A phenylalanine, set in a loop just after two consecutive prolines, is the landmark of this site on the aminomethyltransferase from Mycobacteriaceae. Beside it lie strands bearing leucine and isoleucine, and a stretch rich in serine and threonine.

Target sequence: MLAEKAAGPRRLLRGLRAVGRGVLRPGLAVLDGSTTVGLTTSGTFSPTLKAGIALALIDADAGVEDGQHLSVDVRGRALDCEVVRPPFVTAKTR

The starting design was a helical minibinder of 65 residues: PNNPPYSPEEVRTLMEVLAMHLSHILGMDFDYLYDNYSRKQLLALYEKYRDKFPPPIREYIREYQ

Modelled complex:
């Protein structure tokens, strides 16, 4: 946290929701245009959202905002994703 | 860390973070982990498999322990 700020480039945990069909999984590059800005650490399909979701570590200084669209490189294919703030599902009955 | 009490939203976020990563580590469904394990159980699994979590994710989780 505080030591991270002193140690150079840092990444922040962000959520991604796939806009189209695609398989999100760990280790996928996250891109803003042609620039790599992060990496996914997890991925699953959300039946509630009817969409793929992922957690990603995204460069803190990339100017990425919630609601912004980024691409995830899925085996050479760009998957459009929206940046969201976790939790992904806010209306859980559990 | 000297953290305030966590909101229900923060607890749900922690559980999502734990279950999403553990699902890949253990080869289990995310929904199964999230729906059937308590926060304490997910944290116990985290401690058992801690070395398999990316370091920045471990730092995130540390704030909730």

Its first helix lay across the site, with E16 against the target's P87 and F88 and M20 against the strands. Helices 2 and 4 supplied flanking contacts. Every structure and every effect on binding described here was computed, not measured. Each step began from the baseline, meaning the best design so far.

## Step 1: Y34->W

Relative to the baseline, Y34->W seemed to disfavor complex formation in the model. The tyrosine, on binder helix 2, had no lasting contact with the target, whereas the larger tryptophan reached the target's K92. That added contact did not explain the decline, and tyrosine stayed.

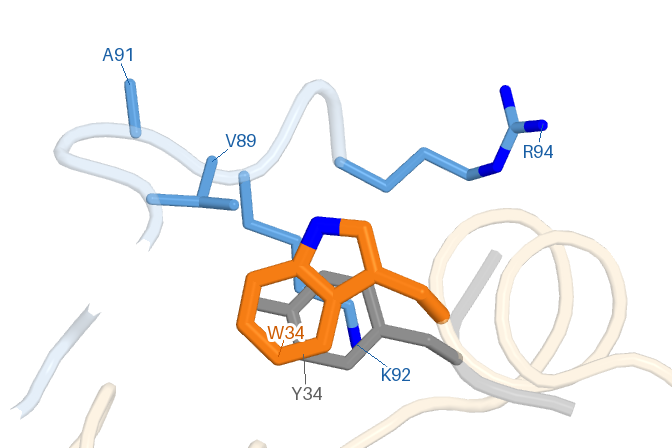
Y34->W near target V89, A91, K92 and R94, with the old side chain gray, the new one orange and target residues blue. These views use one predicted model apiece and draw its polar contacts as dashes; the text follows the consensus of the predictions, so the two can differ.

## Step 2: E16->R and E59->Q

The predicted effect of E16->R with E59->Q was much weaker binding. E16 had rested against the target's P87 and F88 and hydrogen-bonded to the F88 backbone, while E59, on helix 4, had no steady partner. The variant could not be placed reliably and was dropped. I suspected the arginine, which cannot accept a hydrogen bond as glutamate does, but neither change was tested alone.

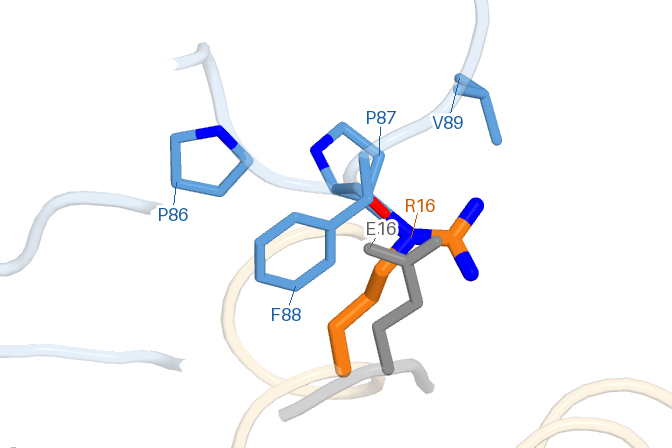
E16->R beside target P86, P87, F88 and V89.

## Step 3: E16->D and F30->L

From what the model said, E16->D with F30->L likely diminished binding. The shorter aspartate still bonded to the target's F88 backbone but no longer packed against that residue. Leucine, on helix 2, kept the contact with target T44. Binder M20 and H24 also lost their hold on target G43, and H24 left S42, so the smaller side chains may have altered how helix 1 sat. Neither was kept.

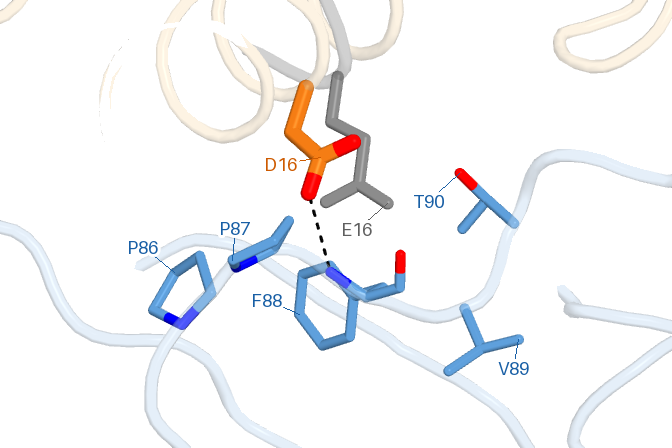
E16->D with the target segment from P86 to T90.

## Step 4: R12->I

My reading of the prediction was that R12->I greatly weakened binding. The arginine, on helix 1, had lain against the target's P87, and isoleucine found no stable contact. The binder shifted, losing M20's contact with target G43 and H24's with S42 and G43. Arginine's long side chain may have helped seat the helix, and it remained.

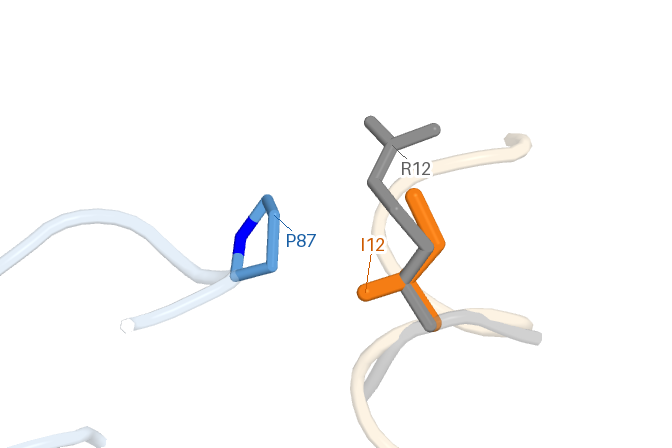
R12->I near target P87, with the old binder laid onto the new pose.

## Step 5: H24->N and E63->A

Compared with the baseline, H24->N with E63->A seemed to favor the modelled complex. Asparagine, on helix 1, kept histidine's contact with target P26 and its hydrogen bond to the G43 backbone, but gave up S42. Binder M20 also lost touch with G43. Position 63, on helix 4, had no regular contact before or after. A compact amide may suit this stretch of backbone, though the contacts did not account for the gain. Both changes entered the baseline.

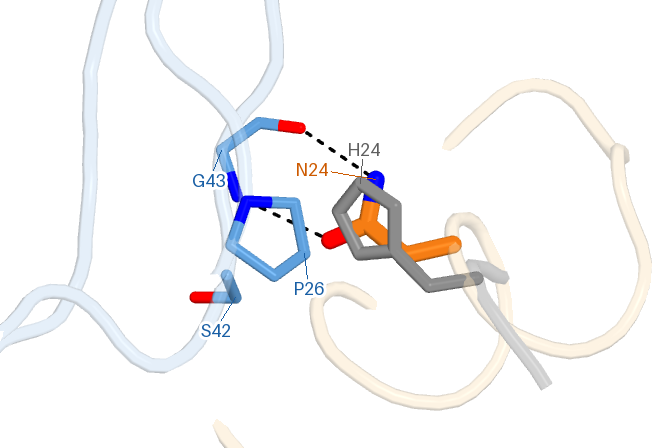
H24->N among target P26, S42 and G43.

## Step 6: R12->E

The computed effect of R12->E was that binding became far weaker. Arginine had touched the target's P87 and A91 in this baseline, and with glutamate no trustworthy arrangement of the complex emerged. Shorter reach or reversed charge could have been responsible. The change was discarded.

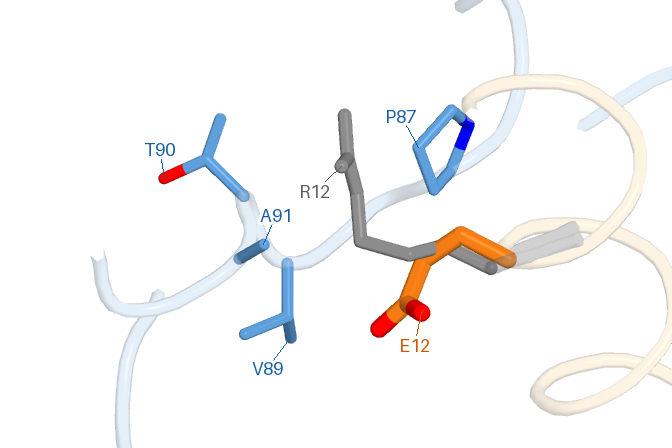
R12->E near target P87, V89, T90 and A91, with the variant laid onto the earlier design's pose.

## Step 7: D31->E

According to the model, D31->E likely enhanced binding. The aspartate, on helix 2, had only grazed the target's P47. Glutamate packed against that proline and hydrogen-bonded to target S46 and T48, although binder H21 lost its bond to the target's T41 backbone. With the charge unchanged, the extra methylene probably brought the carboxylate within reach of both hydroxyls. E31 was carried forward.

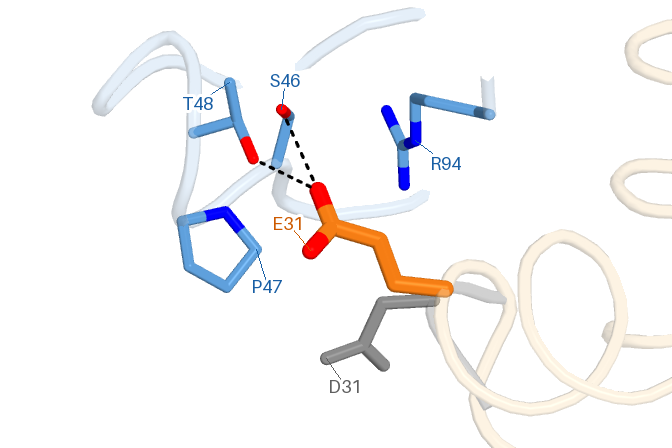
D31->E with target S46, P47, T48 and R94.

## Step 8: R12->I, M20->L and P56->D

My guess from the model was that R12->I, M20->L and P56->D together weakened binding. This time isoleucine reached target P87, along with T93. Leucine kept target L55 and F88 but traded S42, I53 and A54 for T44. Aspartate, on helix 4, stayed against target L57 and added a salt bridge to target R11. Even with binder F30 newly touching target I53 and V89, the set fell short and was dropped, with no single change clearly responsible.

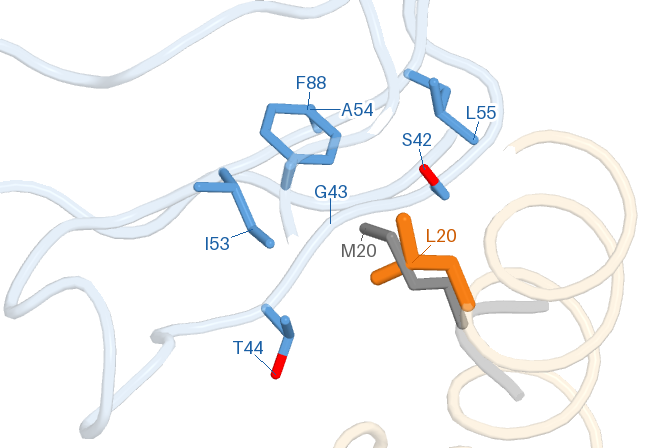
M20->L among target S42, T44, I53, A54, L55 and F88.

## Step 9: R12->V, E16->W and P54->L

Against the baseline, R12->V, E16->W and P54->L were predicted to disfavor complex formation. Valine preserved the contact with target P87. Tryptophan lay against target I53, P87 and V89, but lacked the hydrogen bonds glutamate had made to the F88 and V89 backbone. Leucine, in a binder loop, only brushed target T41, where proline had packed. Hydrophobic bulk may have been a poor exchange for those backbone bonds. None of the three was kept.

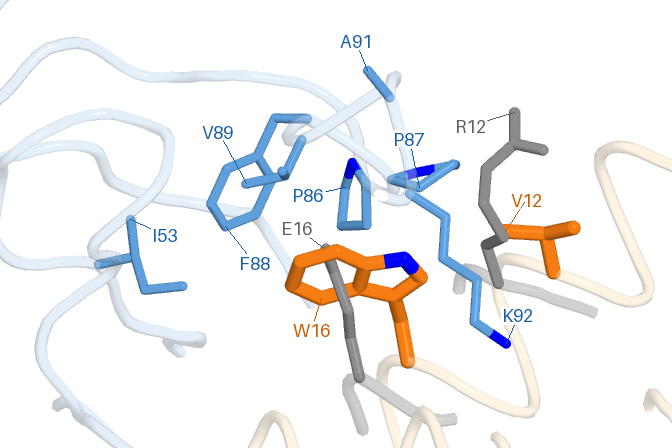
E16->W and R12->V near target I53, P87, F88 and V89.

## Step 10: M20->L

The expected effect of M20->L alone was that binding got neither stronger nor weaker. Leucine retained target S42 and L55, gained T44, and let go of I53, A54 and F88, while binder F30 picked up I53. The two similarly sized hydrophobic side chains apparently served about equally well, which suggested that the decline in step 8 involved the other changes. Methionine stayed in the baseline.

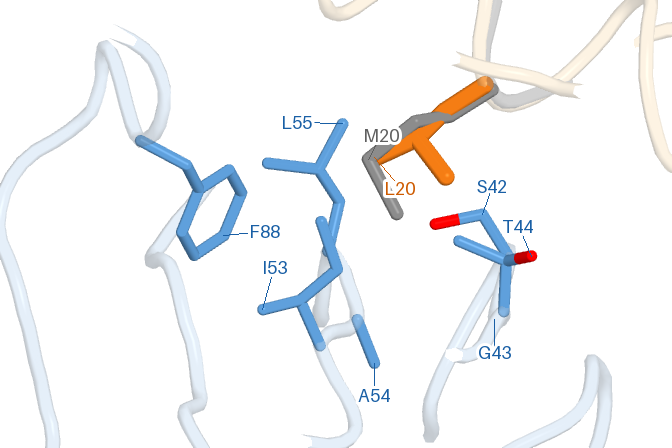
M20->L facing target S42 to T44, I53 to L55, and F88.

## Step 11: P1->S, P4->E and M20->L

From the model's account, P1->S, P4->E and M20->L together likely enhanced binding. Positions 1 and 4, in the binder's opening loop, made no persistent target contact in either form. Leucine sat against target S42, T44, A54 and L55, without methionine's contacts to I53 and F88. Since leucine alone had been neutral, the loop changes presumably contributed, but the contacts did not show how. All three joined the baseline.

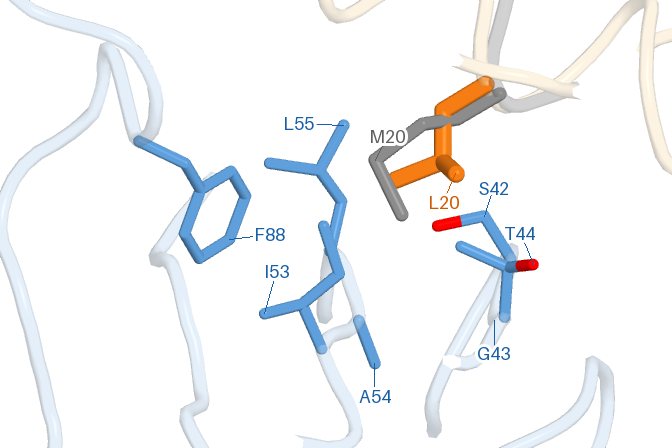
M20->L with target residues including S42, T44, A54 and L55.

## Step 12: R12->E and L20->E

I took the prediction to mean that R12->E with L20->E sharply weakened binding. E12 kept target P87 and formed a salt bridge with R94. E20 hydrogen-bonded to target S42 and still touched L55, but lost T44 and A54. Stripping water from a carboxylate beside that leucine probably cost more than the bond repaid, although R12->E had already done badly alone. Both were rejected.

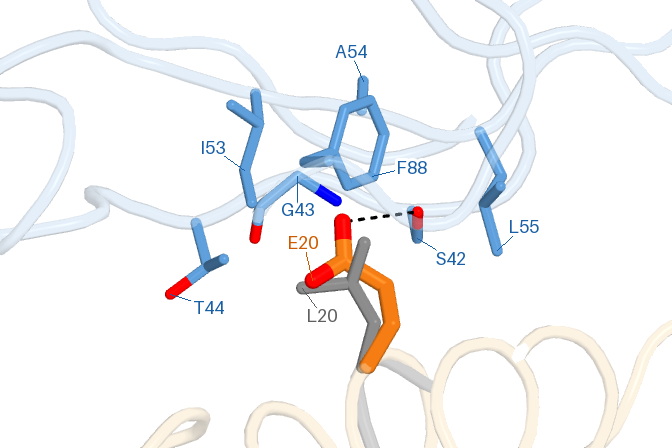
L20->E near target S42, T44, A54 and L55.

## Step 13: F30->S

Relative to the baseline, F30->S appeared to strongly disfavor the computed complex. The phenylalanine had covered target T44 and I53, and with serine the binder had no convincing placement. A small hydroxyl side chain presumably could not replace the ring's broad nonpolar surface. F30 was retained.

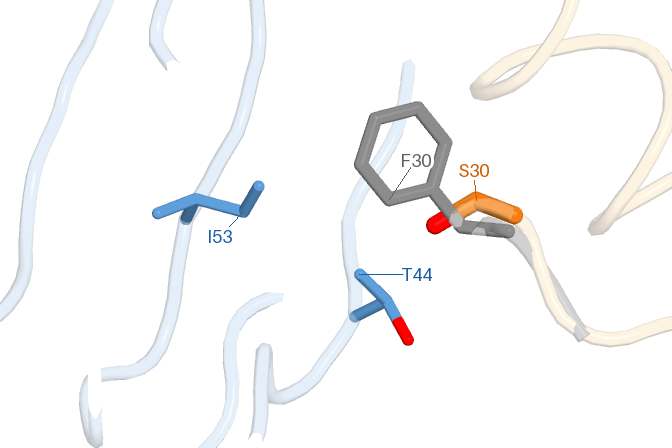
F30->S by target T44 and I53, with the variant laid onto the earlier design's pose.

## Step 14: P56->H

The modelled effect of P56->H was much weaker binding. Proline had rested on the target's L57, whereas histidine met target R85, with the binder docked differently. The compact, rigid proline may have both shaped this end of helix 4 and suited the leucine opposite. It stayed.

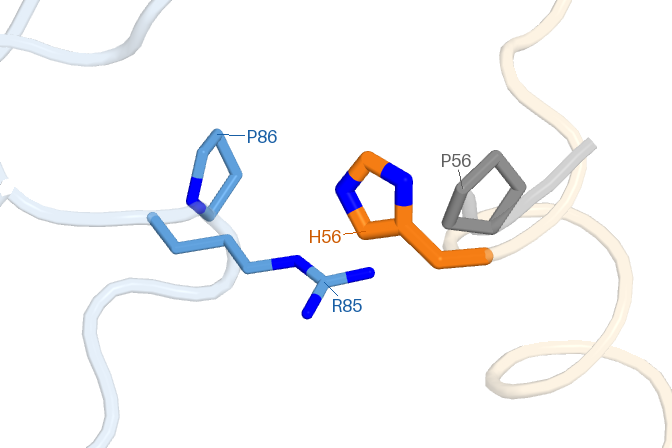
P56->H near target R85 and P86, with the old binder laid onto the new pose.

## Step 15: L20->F and Y60->F

By the model's estimate, L20->F with Y60->F likely diminished binding a great deal. F20 kept all of leucine's partners and added target G43, I53 and F88, while F60 still met target L13. However, binder H21 came away from target L55, and binder P54 from target T41. The ring at position 20 may have propped the surfaces apart, though the missing tyrosine hydroxyl could also have mattered. The baseline stood.

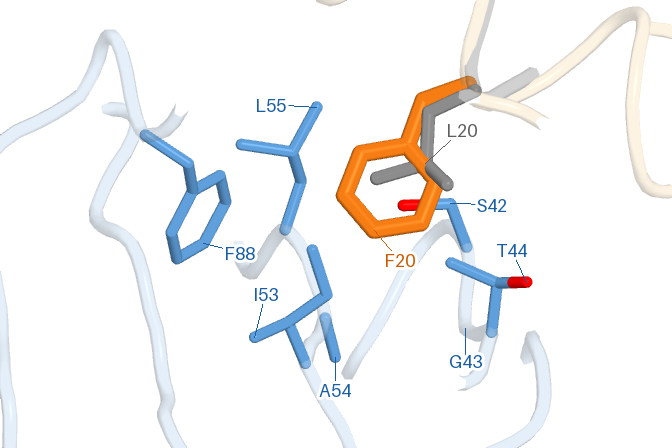
L20->F among target S42, G43, T44, I53, L55 and F88.

## Step 16: R12->Q and E16->K

My guess, going by the computation, was that R12->Q with E16->K severely weakened binding. Glutamine lost arginine's contact with target P87. Lysine hydrogen-bonded to the target backbone at P87, replacing glutamate's bonds at F88 and V89. As in step 2, a donor had replaced an acceptor, which probably suited those backbone amides poorly. Neither change was adopted.

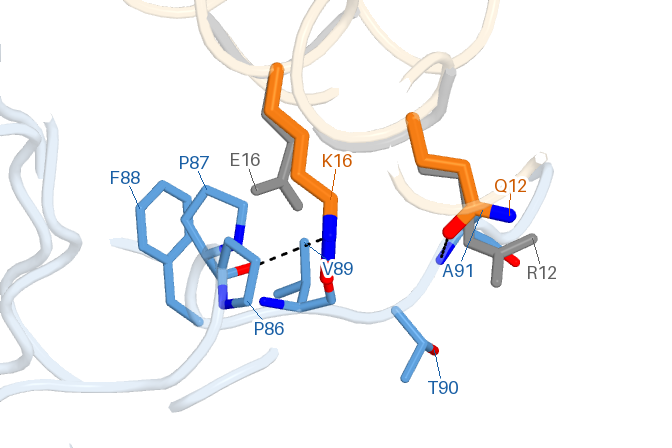
E16->K and R12->Q along target P86 to A91.

## Step 17: E16->D, L20->M and F30->V

Set against the baseline, E16->D, L20->M and F30->V were predicted to disfavor complex formation markedly. Aspartate kept the bond to the target's F88 backbone but missed V89. Valine held target T44 without I53, and binder E31 lost its bond to target S46. Methionine resumed its earlier contacts and had matched leucine in step 10, so the two smaller side chains seemed the likelier cause. All three were dropped.

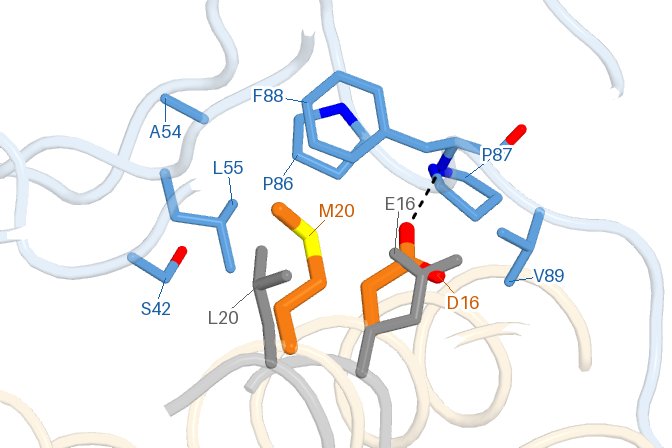
L20->M and E16->D with target S42, A54, L55 and P86 to V89.

## Step 18: P5->S, N24->D and E31->D

The predicted effect of P5->S, N24->D and E31->D was far weaker binding. Position 5, in the opening loop, had no steady partner either way. D24 kept target P26 and the G43 backbone bond but lost S42, and it brought a charge close to the target backbone. D31 bonded to target T48 but no longer to S46, consistent with the value of reach in step 7. The loss could not be divided among the changes, and none was kept.

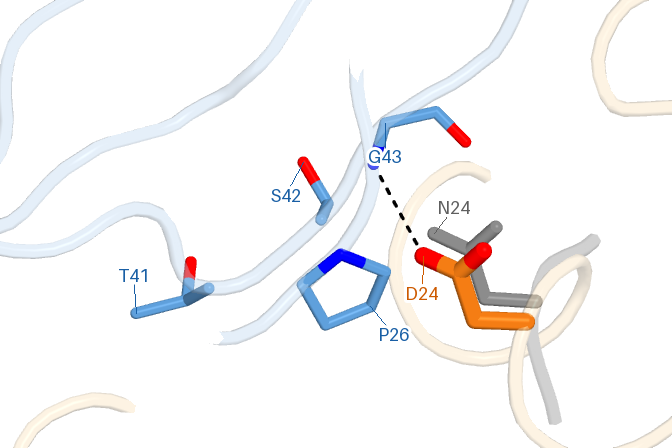
N24->D among target P26, T41, S42 and G43.

## The resulting design

The best design was that of step 11, which carried P1->S, P4->E, M20->L, H24->N, D31->E and E63->A. It was predicted to bind far better than the start, and its interface was modelled with confidence.

Final sequence: SNNEPYSPEEVRTLMEVLALHLSNILGMDFEYLYDNYSRKQLLALYEKYRDKFPPPIREYIRAYQ

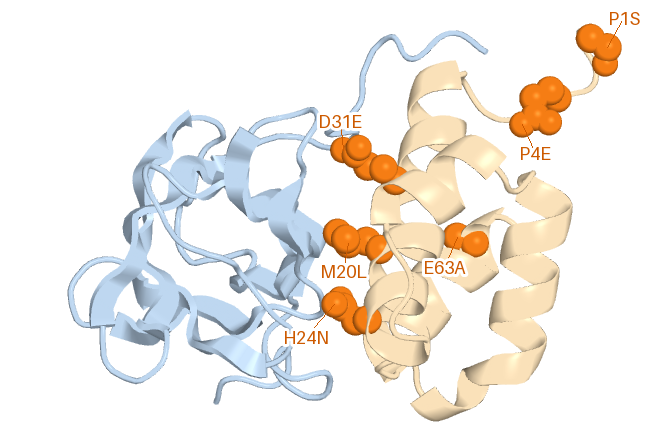
The whole final complex, with the target pale blue, the binder pale orange and side chains that differ from the start as orange spheres.

## What this target wants

The predictions favored an interface centered on binder helix 1, with arginine at 12 against target P87 and glutamate at 16 reaching the backbone of target F88 and V89. Position 20 suited a medium hydrophobic residue, leucine or methionine, joining binder V17 on target L55. Binder H21 bonded to target T41, and a neutral asparagine at 24 to the target's G43 backbone.

On helix 2, they favored phenylalanine at 30 over target T44 and I53, and glutamate at 31 spanning target S46 and T48. Binder D35 added a salt bridge to target K92, though it was never varied. On the other flank, binder P54, P56, I57 and Y60 covered target T41, L57 and L13, with proline preferred at 56.

The clearest things to avoid, each seen in a single change, were isoleucine or glutamate at 12, serine at 30 and histidine at 56, and less severely aspartate at 31 and tryptophan at 34. Combined changes also argued against a shorter, aromatic or positive residue at 16, and against an acidic or aromatic one at 20. Extra contacts, even salt bridges, did not guarantee better predicted binding.